Student: An arginine with acidic neighbours stands out at this site on the target, a DUF1491 family protein from Cohaesibacter. How does the nanobody meet it?

Target: MRLTSDLWVSAYLRRRNSAGKPSVLVRRGAKEAGAIFVRVDRLDGTHDLYEPASQLSYSEDNSRQGDRLFRRCLEAVSTFDIMDRLEKEAKFDSDFWVVETECADAGHDLMLADD

Starting nanobody: EVQLVESGGGVVQPGGSLRLSCAASGFTLSDLESYWYRQAAGIERELIASINSQGIANYVKSVKGRFTISRDNSENTMYLQMNSLRAEDTGLYYCAKPAAISSSDGGGIFLYRPYWGQGTLVTVSS

Predicted structure:
């Protein structure tokens, strides 16, 4: 069974902070099914933004295991570009979550879609 | 208790300079990104500068080259040096930070929006 958005976010934040990777909840969304966006500070002055992968990215195995898949929609951009993108999202969907974490390498702990 | 306290605002003529301070307590300012925002009357708060945990800064185009964000980790304080001030820089200036909770029991839920204090007023007028 797939974790609700609030439980997924809580578990992710606990895991990141326990590993010494400062992470915060930036925006609370809808408890059960709010879309989850993750902004990753690359520590070099740029950021990545991850959004939920499309439903077409899920295989039968991913769905049964309850995986949440992400895709990187912004790569190595400024914090201003991140804020602009999220502000646009808020105009259409006010129920999404935003989590922030630091990651100088590929260790963001997100499961990525192939697309 | 988590606090951010802005200071250093005042009245200055165009072309002048001011240095704003943001003193943090109850958390470590160098964890995650920290921000300066400003708000002119009748306008939403505008993000103008950021500084990350490594000290790397970013600026909105309208202040780039005139403003410098910096941080003194030993004082748990960040600064905004504002040079070549213009009338359009008039406004209430806020520092902002998602508080990082330093906990030996494995962390927790941080605040989901930046702290907003009273701010510090900057007036640029001839």
């Amino acid at each position: 069974m797939r974790l609700t958005s609030d439980l997924w976010v809580s578990a992710y934040l606990r895991r990141r902070n326990s590993a010494g990777k400062p992470s915060v909840l930036v925006r609370r969304g809808a408890k059960e099914a709010g879309a989850i966006f993750v902004r990753v500070d690359r520590l070099d002055g740029t950021h990545d933004l991850y959004e939920p992968a499309s439903q077409l990215s899920y295989s039968e195995d991913n769905s049964r295991q309850g995986d949440r898949l992400f895709r990187r929609c912004l790569e190595a951009v400024s914090t201003f570009d991140i804020m602009d993108r999220l502000e646009k999202e808020a105009k259409f969907d006010s129920d999404f979550w935003v989590v922030e974490t630091e990651c100088a390498d590929a260790g963001h702990d997100l499961m990525l879609a192939d697309d | 208790e988590v606090q951010l306290v802005e200071s250093g605002g005042g009245v200055v003529q165009p072309g002048g300079s001011l240095r704003l301070s943001c003193a943090a307590s109850g958390f470590t300012l160098s964890d995650l990104e920290s921000y300066w925002y400003r708000q002119a009357a009748g306008i939403e708060r505008e993000l103008i500068a950021s500084i990350n945990s490594q000290g790397i800064a970013n600026y909105v185009k309208s202040v780039k080259g005139r403003f410098t964000i910096s941080r003194d980790n030993s004082e748990n304080t960040m600064y905004l040096q504002m040079n070549s001030l213009r009338a359009e820089d008039t406004g209430l200036y806020y520092c902002a930070k998602p508080a990082a909770i330093s906990s030996s029991d494995g962390g927790g839920i941080f605040l989901y929006r930046p702290y907003w204090g009273q701010g510090t007023l900057v007036t640029v007028s001839s």

Tutor: That is Arg39, which forms a salt bridge with binder Glu33. Numbering runs sequentially along each chain, not by an antibody scheme. Every structure and outcome here is a prediction, untested by experiment.

Student: What do the binder mutations Tyr59Asp and Tyr112Met do?

Tutor: Predicted binding is much weaker. Originally, Tyr59 in CDR2 grazes target Phe80, while Tyr112 in CDR3 lies along the target's Leu25–Arg27 strand, pairing backbones with Leu25. The mutant has no reliable pose, so neither lost ring can be singled out.

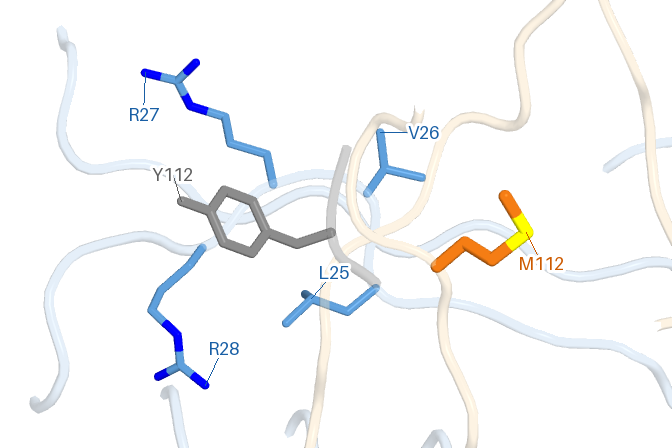
Tyr112Met overlaid on the earlier pose near target Leu25–Arg28, with the old side chain gray, the new orange and the target blue. Only one of the repeated predictions is pictured each time, with dashes for its possible hydrogen bonds; the text goes by what most predictions agree on, which may be fewer bonds.

Student: And Asp31Glu with Glu33Arg, in CDR1?

Tutor: This mutant is predicted to bind far worse. Asp31 rests against target Pro22, and Glu33 supplements its salt bridge with hydrogen bonds to target His47 and Thr79. The new contacts are uncertain, but arginine facing Arg39 plausibly turns attraction into repulsion.

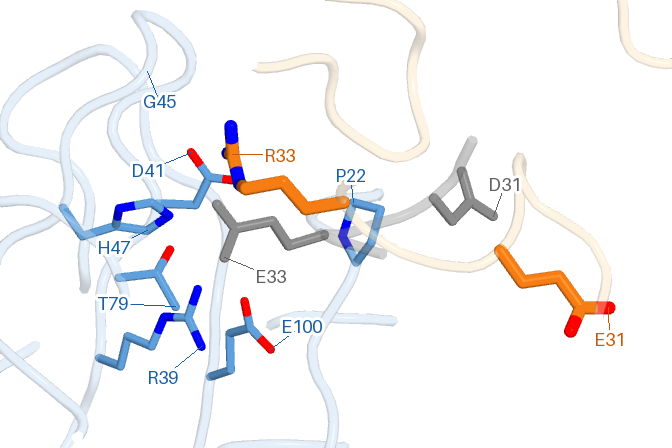
Asp31Glu and Glu33Arg near target Pro22, Arg39 and His47.

Student: What about Glu33Ala with Phe110Leu?

Tutor: It is a much poorer predicted binder, with no dependable placement. Phe110 in CDR3 only brushes target Leu25, so losing Glu33's polar contacts is the likelier cause.

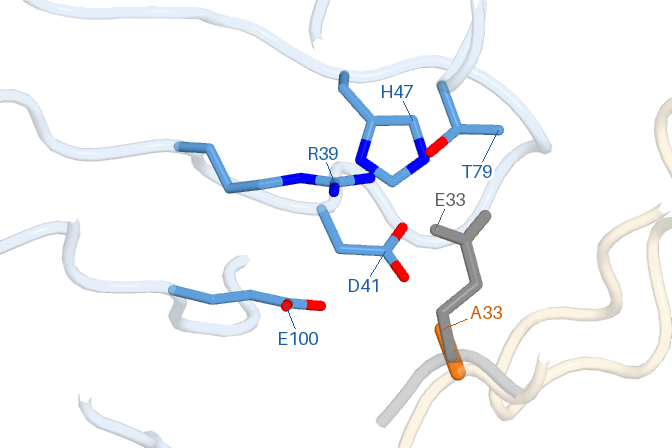
Glu33Ala overlaid on the earlier pose near target Arg39, His47 and Thr79.

Student: Ser53Asn and Ile109Trp?

Tutor: Predicted binding is far weaker. Ser53 in CDR2 hydrogen-bonds to target Glu102, and Ile109 in CDR3 touches target Ser10. Both replacements are bigger and might crowd the interface, though no trustworthy pose shows this.

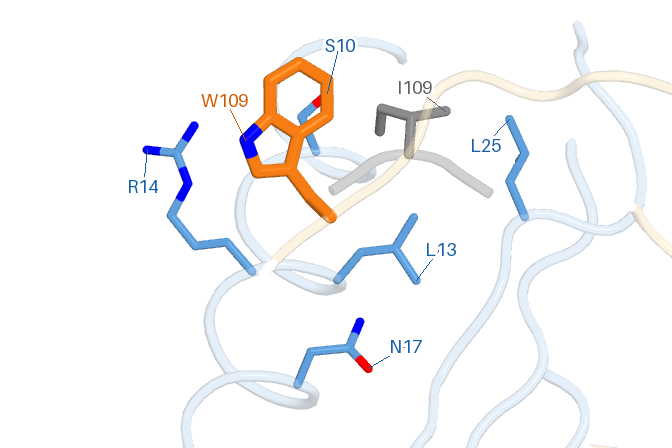
Ile109Trp near target Ser10, Leu13 and Arg14.

Student: How does Ser50Arg fare with Tyr112Met?

Tutor: The pair is predicted to bind much worse, and its placement is unresolved. Ser50 in CDR2 just reaches target Thr79, where a long, charged arginine may not fit, but Tyr112's ring disappears too.

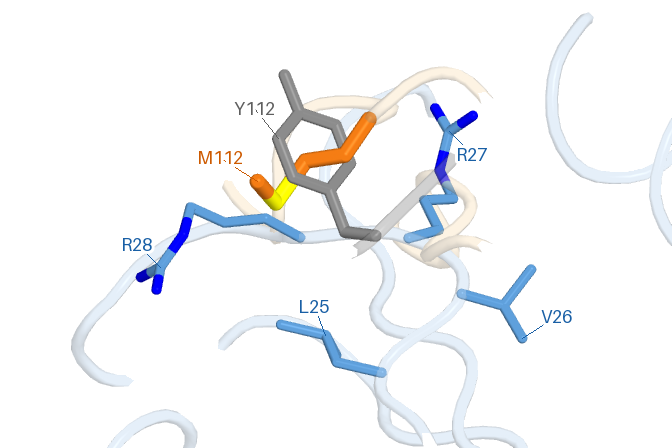
Tyr112Met superimposed on the earlier pose beside target Leu25–Arg28.

Student: Ser53Thr with Tyr112Asp?

Tutor: Again, a far poorer predicted binder. Threonine adds a methyl beside the hydroxyl that meets target Glu102, and aspartate puts charge where tyrosine covers the strand. Without a credible pose, either remains suspect.

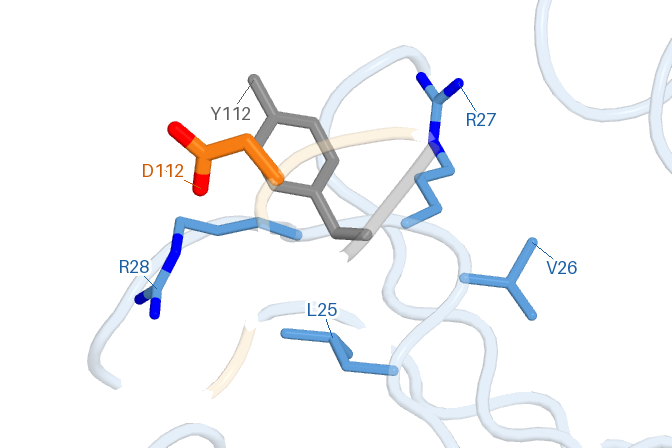
Tyr112Asp overlaid on the earlier pose near target Leu25–Arg28.

Student: What happens with Leu32Phe and Ile109Thr?

Tutor: Predicted binding weakens sharply. Leu32 in CDR1 nestles among target Pro22, Ser23, Val24, Glu100 and Glu102. A rigid ring may be too bulky there, although the mutant's contacts are unknown and Ile109 also changes.

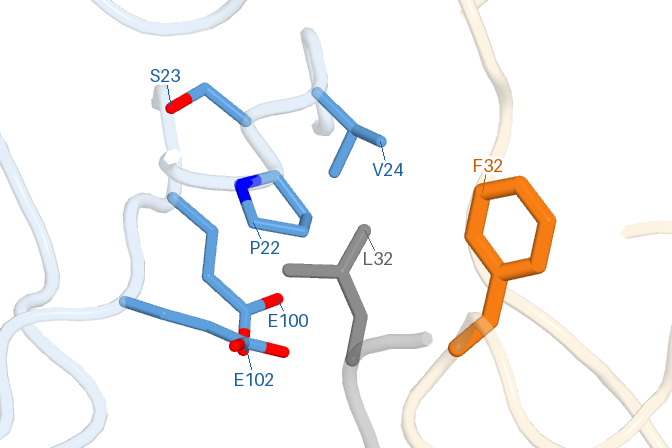
Leu32Phe among target Pro22, Val24 and Glu102.

Student: Suppose Ile109Thr accompanies Ser50Arg.

Tutor: That mutant is predicted to bind far worse, with no settled pose. Arginine near target Thr79 could be crowded, or repelled by target Arg39. Threonine might also loosen the contact with target Ser10, and neither mutation appears alone.

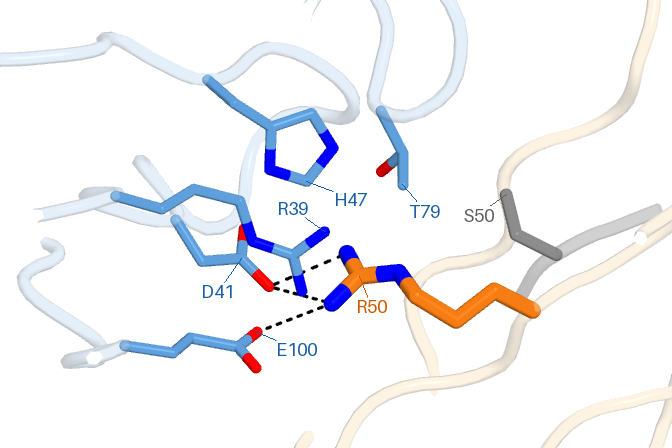
Ser50Arg near target Arg39, His47 and Thr79.

Student: Leu32Gln and Leu111Phe?

Tutor: It is a much poorer predicted binder, so the starting design remains the running best. Leu111 in CDR3 merely skims target Leu25. Making the well-packed Leu32 polar seems costlier, though the mutant cannot be placed reliably.

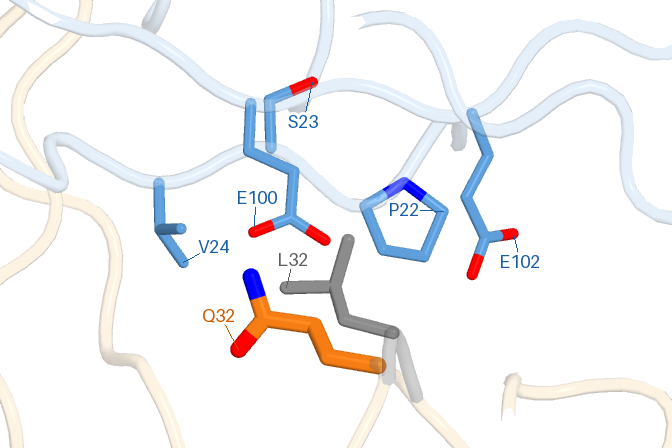
Leu32Gln overlaid on the earlier pose among target Pro22, Val24 and Glu102.

Student: What about Asp31Val with Pro98Tyr?

Tutor: This mutant is predicted to bind better and becomes the running best. Val31 keeps the contact with target Pro22. In CDR3, Pro98 hardly reaches target Glu100, whereas Tyr98 rests on target Val26. Meanwhile, binder Tyr112 leaves Val26, and binder Tyr35 leaves target Met83. Both new side chains offer nonpolar surface to nonpolar partners, so either could contribute.

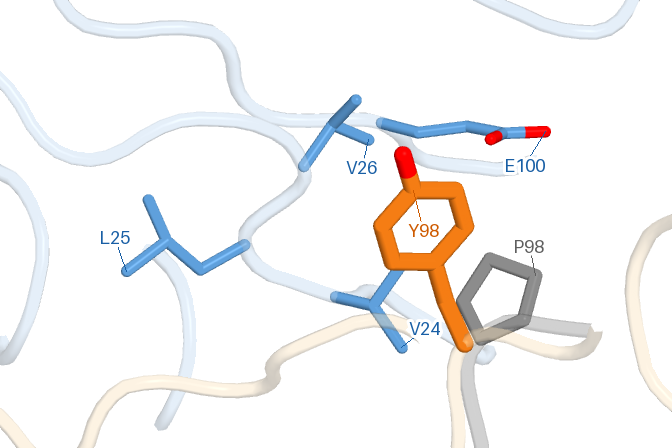
Pro98Tyr beside target Val24, Val26 and Glu100.

Student: On that background, Ser50His and Ile56Asn?

Tutor: Predicted binding is weaker. Unlike serine, His50 hydrogen-bonds to target Thr79 and packs against it and Phe80. Asn56 in CDR2 retains isoleucine's contacts with target Asp44 and Gly45, adding a hydrogen bond to the Gly45 backbone. These gains don't explain the result, and both mutations are dropped.

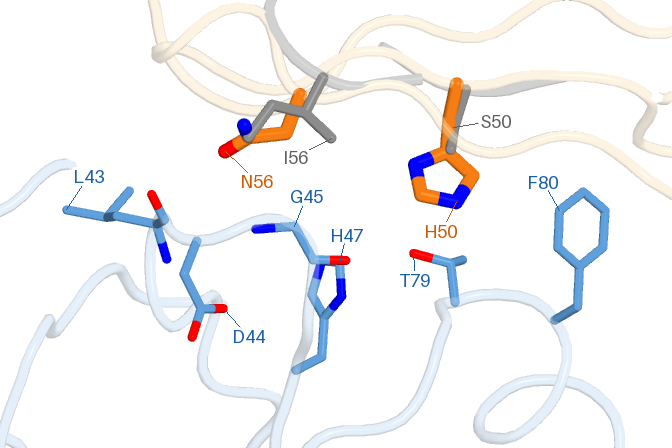
Ser50His and Ile56Asn near target Gly45, Thr79 and Phe80.

Student: Gln54Arg with Tyr112Gly?

Tutor: This is a better predicted binder, and both mutations carry forward. Arg54 in CDR2 lies against target Leu43, as glutamine does. Tyr112, by now resting on target Leu13, Val24 and Leu25, gives way to a glycine that only skims the strand. Binder Phe110 gains contacts with Leu13 and Val24, and binder Leu47 with target Met83. Perhaps glycine lets CDR3 seat another ring on that hydrophobic patch, though Arg54 may also matter.

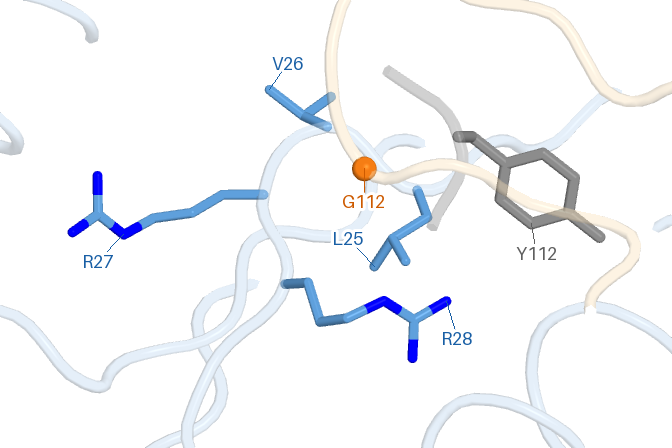
Tyr112Gly near target Leu25–Arg28, with the old binder overlaid on the new pose.

Student: How about Asn52Arg and Tyr98Arg?

Tutor: They make a far poorer predicted binder than the running best, with no convincing pose. Asn52 in CDR2 hydrogen-bonds to target Leu43's backbone, and Tyr98 now covers target Val24 and Val26. Arginine may be too long for the first role and too polar for the second.

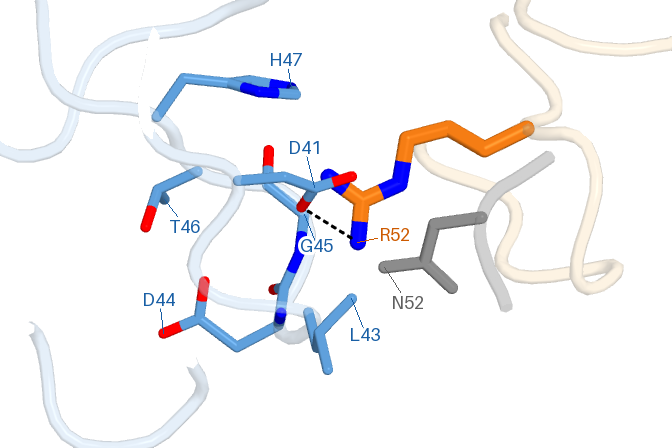
Asn52Arg near target Asp41, Leu43 and Asp44.

Student: Asp105Gly with Ile109Glu?

Tutor: Predicted binding is about the same, so the running best stays. Neither CDR3 position makes a persistent target contact at this stage, before or after mutation, which probably explains the tolerance.

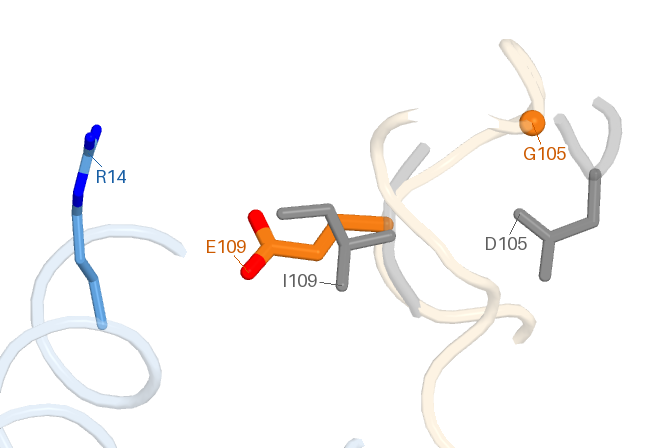
Asp105Gly and Ile109Glu with target Arg14.

Student: Asn58Glu and Leu111Ser?

Tutor: The mutant is predicted to bind about equally well and isn't kept. Asn58 in CDR2 hydrogen-bonds to target Gly45's backbone. Glu58 instead bonds to target His47 and the Thr79 backbone, touching Ser78 too, possibly an even trade. Ser111, like leucine, scarcely meets target Leu25 and Arg28.

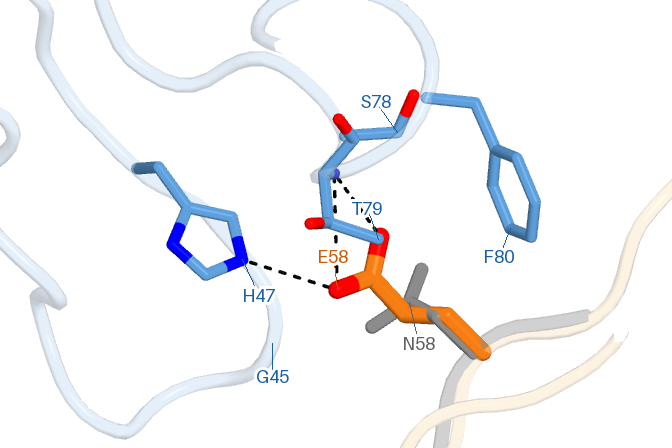
Asn58Glu near target Gly45, His47 and Thr79.

Student: And Asn52Gln with Arg54His?

Tutor: Predicted binding is much weaker. His54 still touches target Leu43, but Gln52 exchanges the hydrogen bond to its backbone for bonds to target Asp41 and the Gly45 backbone. Binder Asn58 loses its own bond to Gly45. Glutamine's extra length may disturb this network, although histidine's share can't be separated.

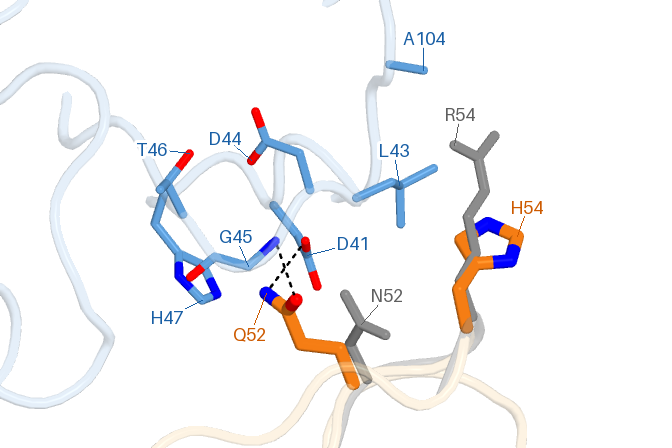
Asn52Gln and Arg54His near target Asp41, Leu43 and Gly45.

Student: Which design comes out best overall?

Tutor: The one carrying Asp31Val, Gln54Arg, Pro98Tyr and Tyr112Gly. It is predicted to bind far better than the start, with a confidently modelled interface.

Final nanobody: EVQLVESGGGVVQPGGSLRLSCAASGFTLSVLESYWYRQAAGIERELIASINSRGIANYVKSVKGRFTISRDNSENTMYLQMNSLRAEDTGLYYCAKYAAISSSDGGGIFLGRPYWGQGTLVTVSS

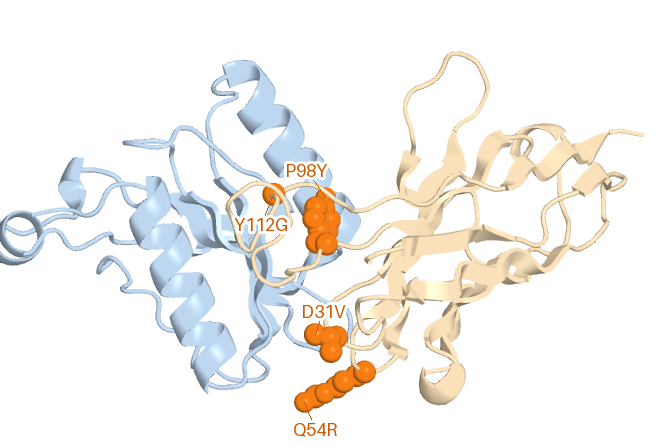
The final complex, with the target pale blue, the binder pale orange and side chains differing from the start as orange spheres.

Student: So what does this target want from a binder?

Tutor: The predictions favor nonpolar cover for its hydrophobic patches: binder Val31 and Leu32 at target Pro22, aromatic Tyr98 over Val24 and Val26, and Phe110 over Leu13, Val24 and Leu25, with glycine nearby at 112. Framework Leu47 and Val60 cover target Phe80.

They also favor well-fitted polar contacts: acidic binder Glu33 facing target Arg39, small Ser53 at Glu102, and short amides, Asn52 and Asn58, on the backbone of the target's Leu43–Gly45 loop, with binder Arg54 and Ile56 packed alongside.

Because the mutations come in pairs, the cautions are tentative. In the binder, the predictions argue against removing the acid at 33, making 32 aromatic or polar, enlarging 50, 52 or 53, and putting arginine at 98. Extra hydrogen bonds alone do not guarantee stronger predicted binding.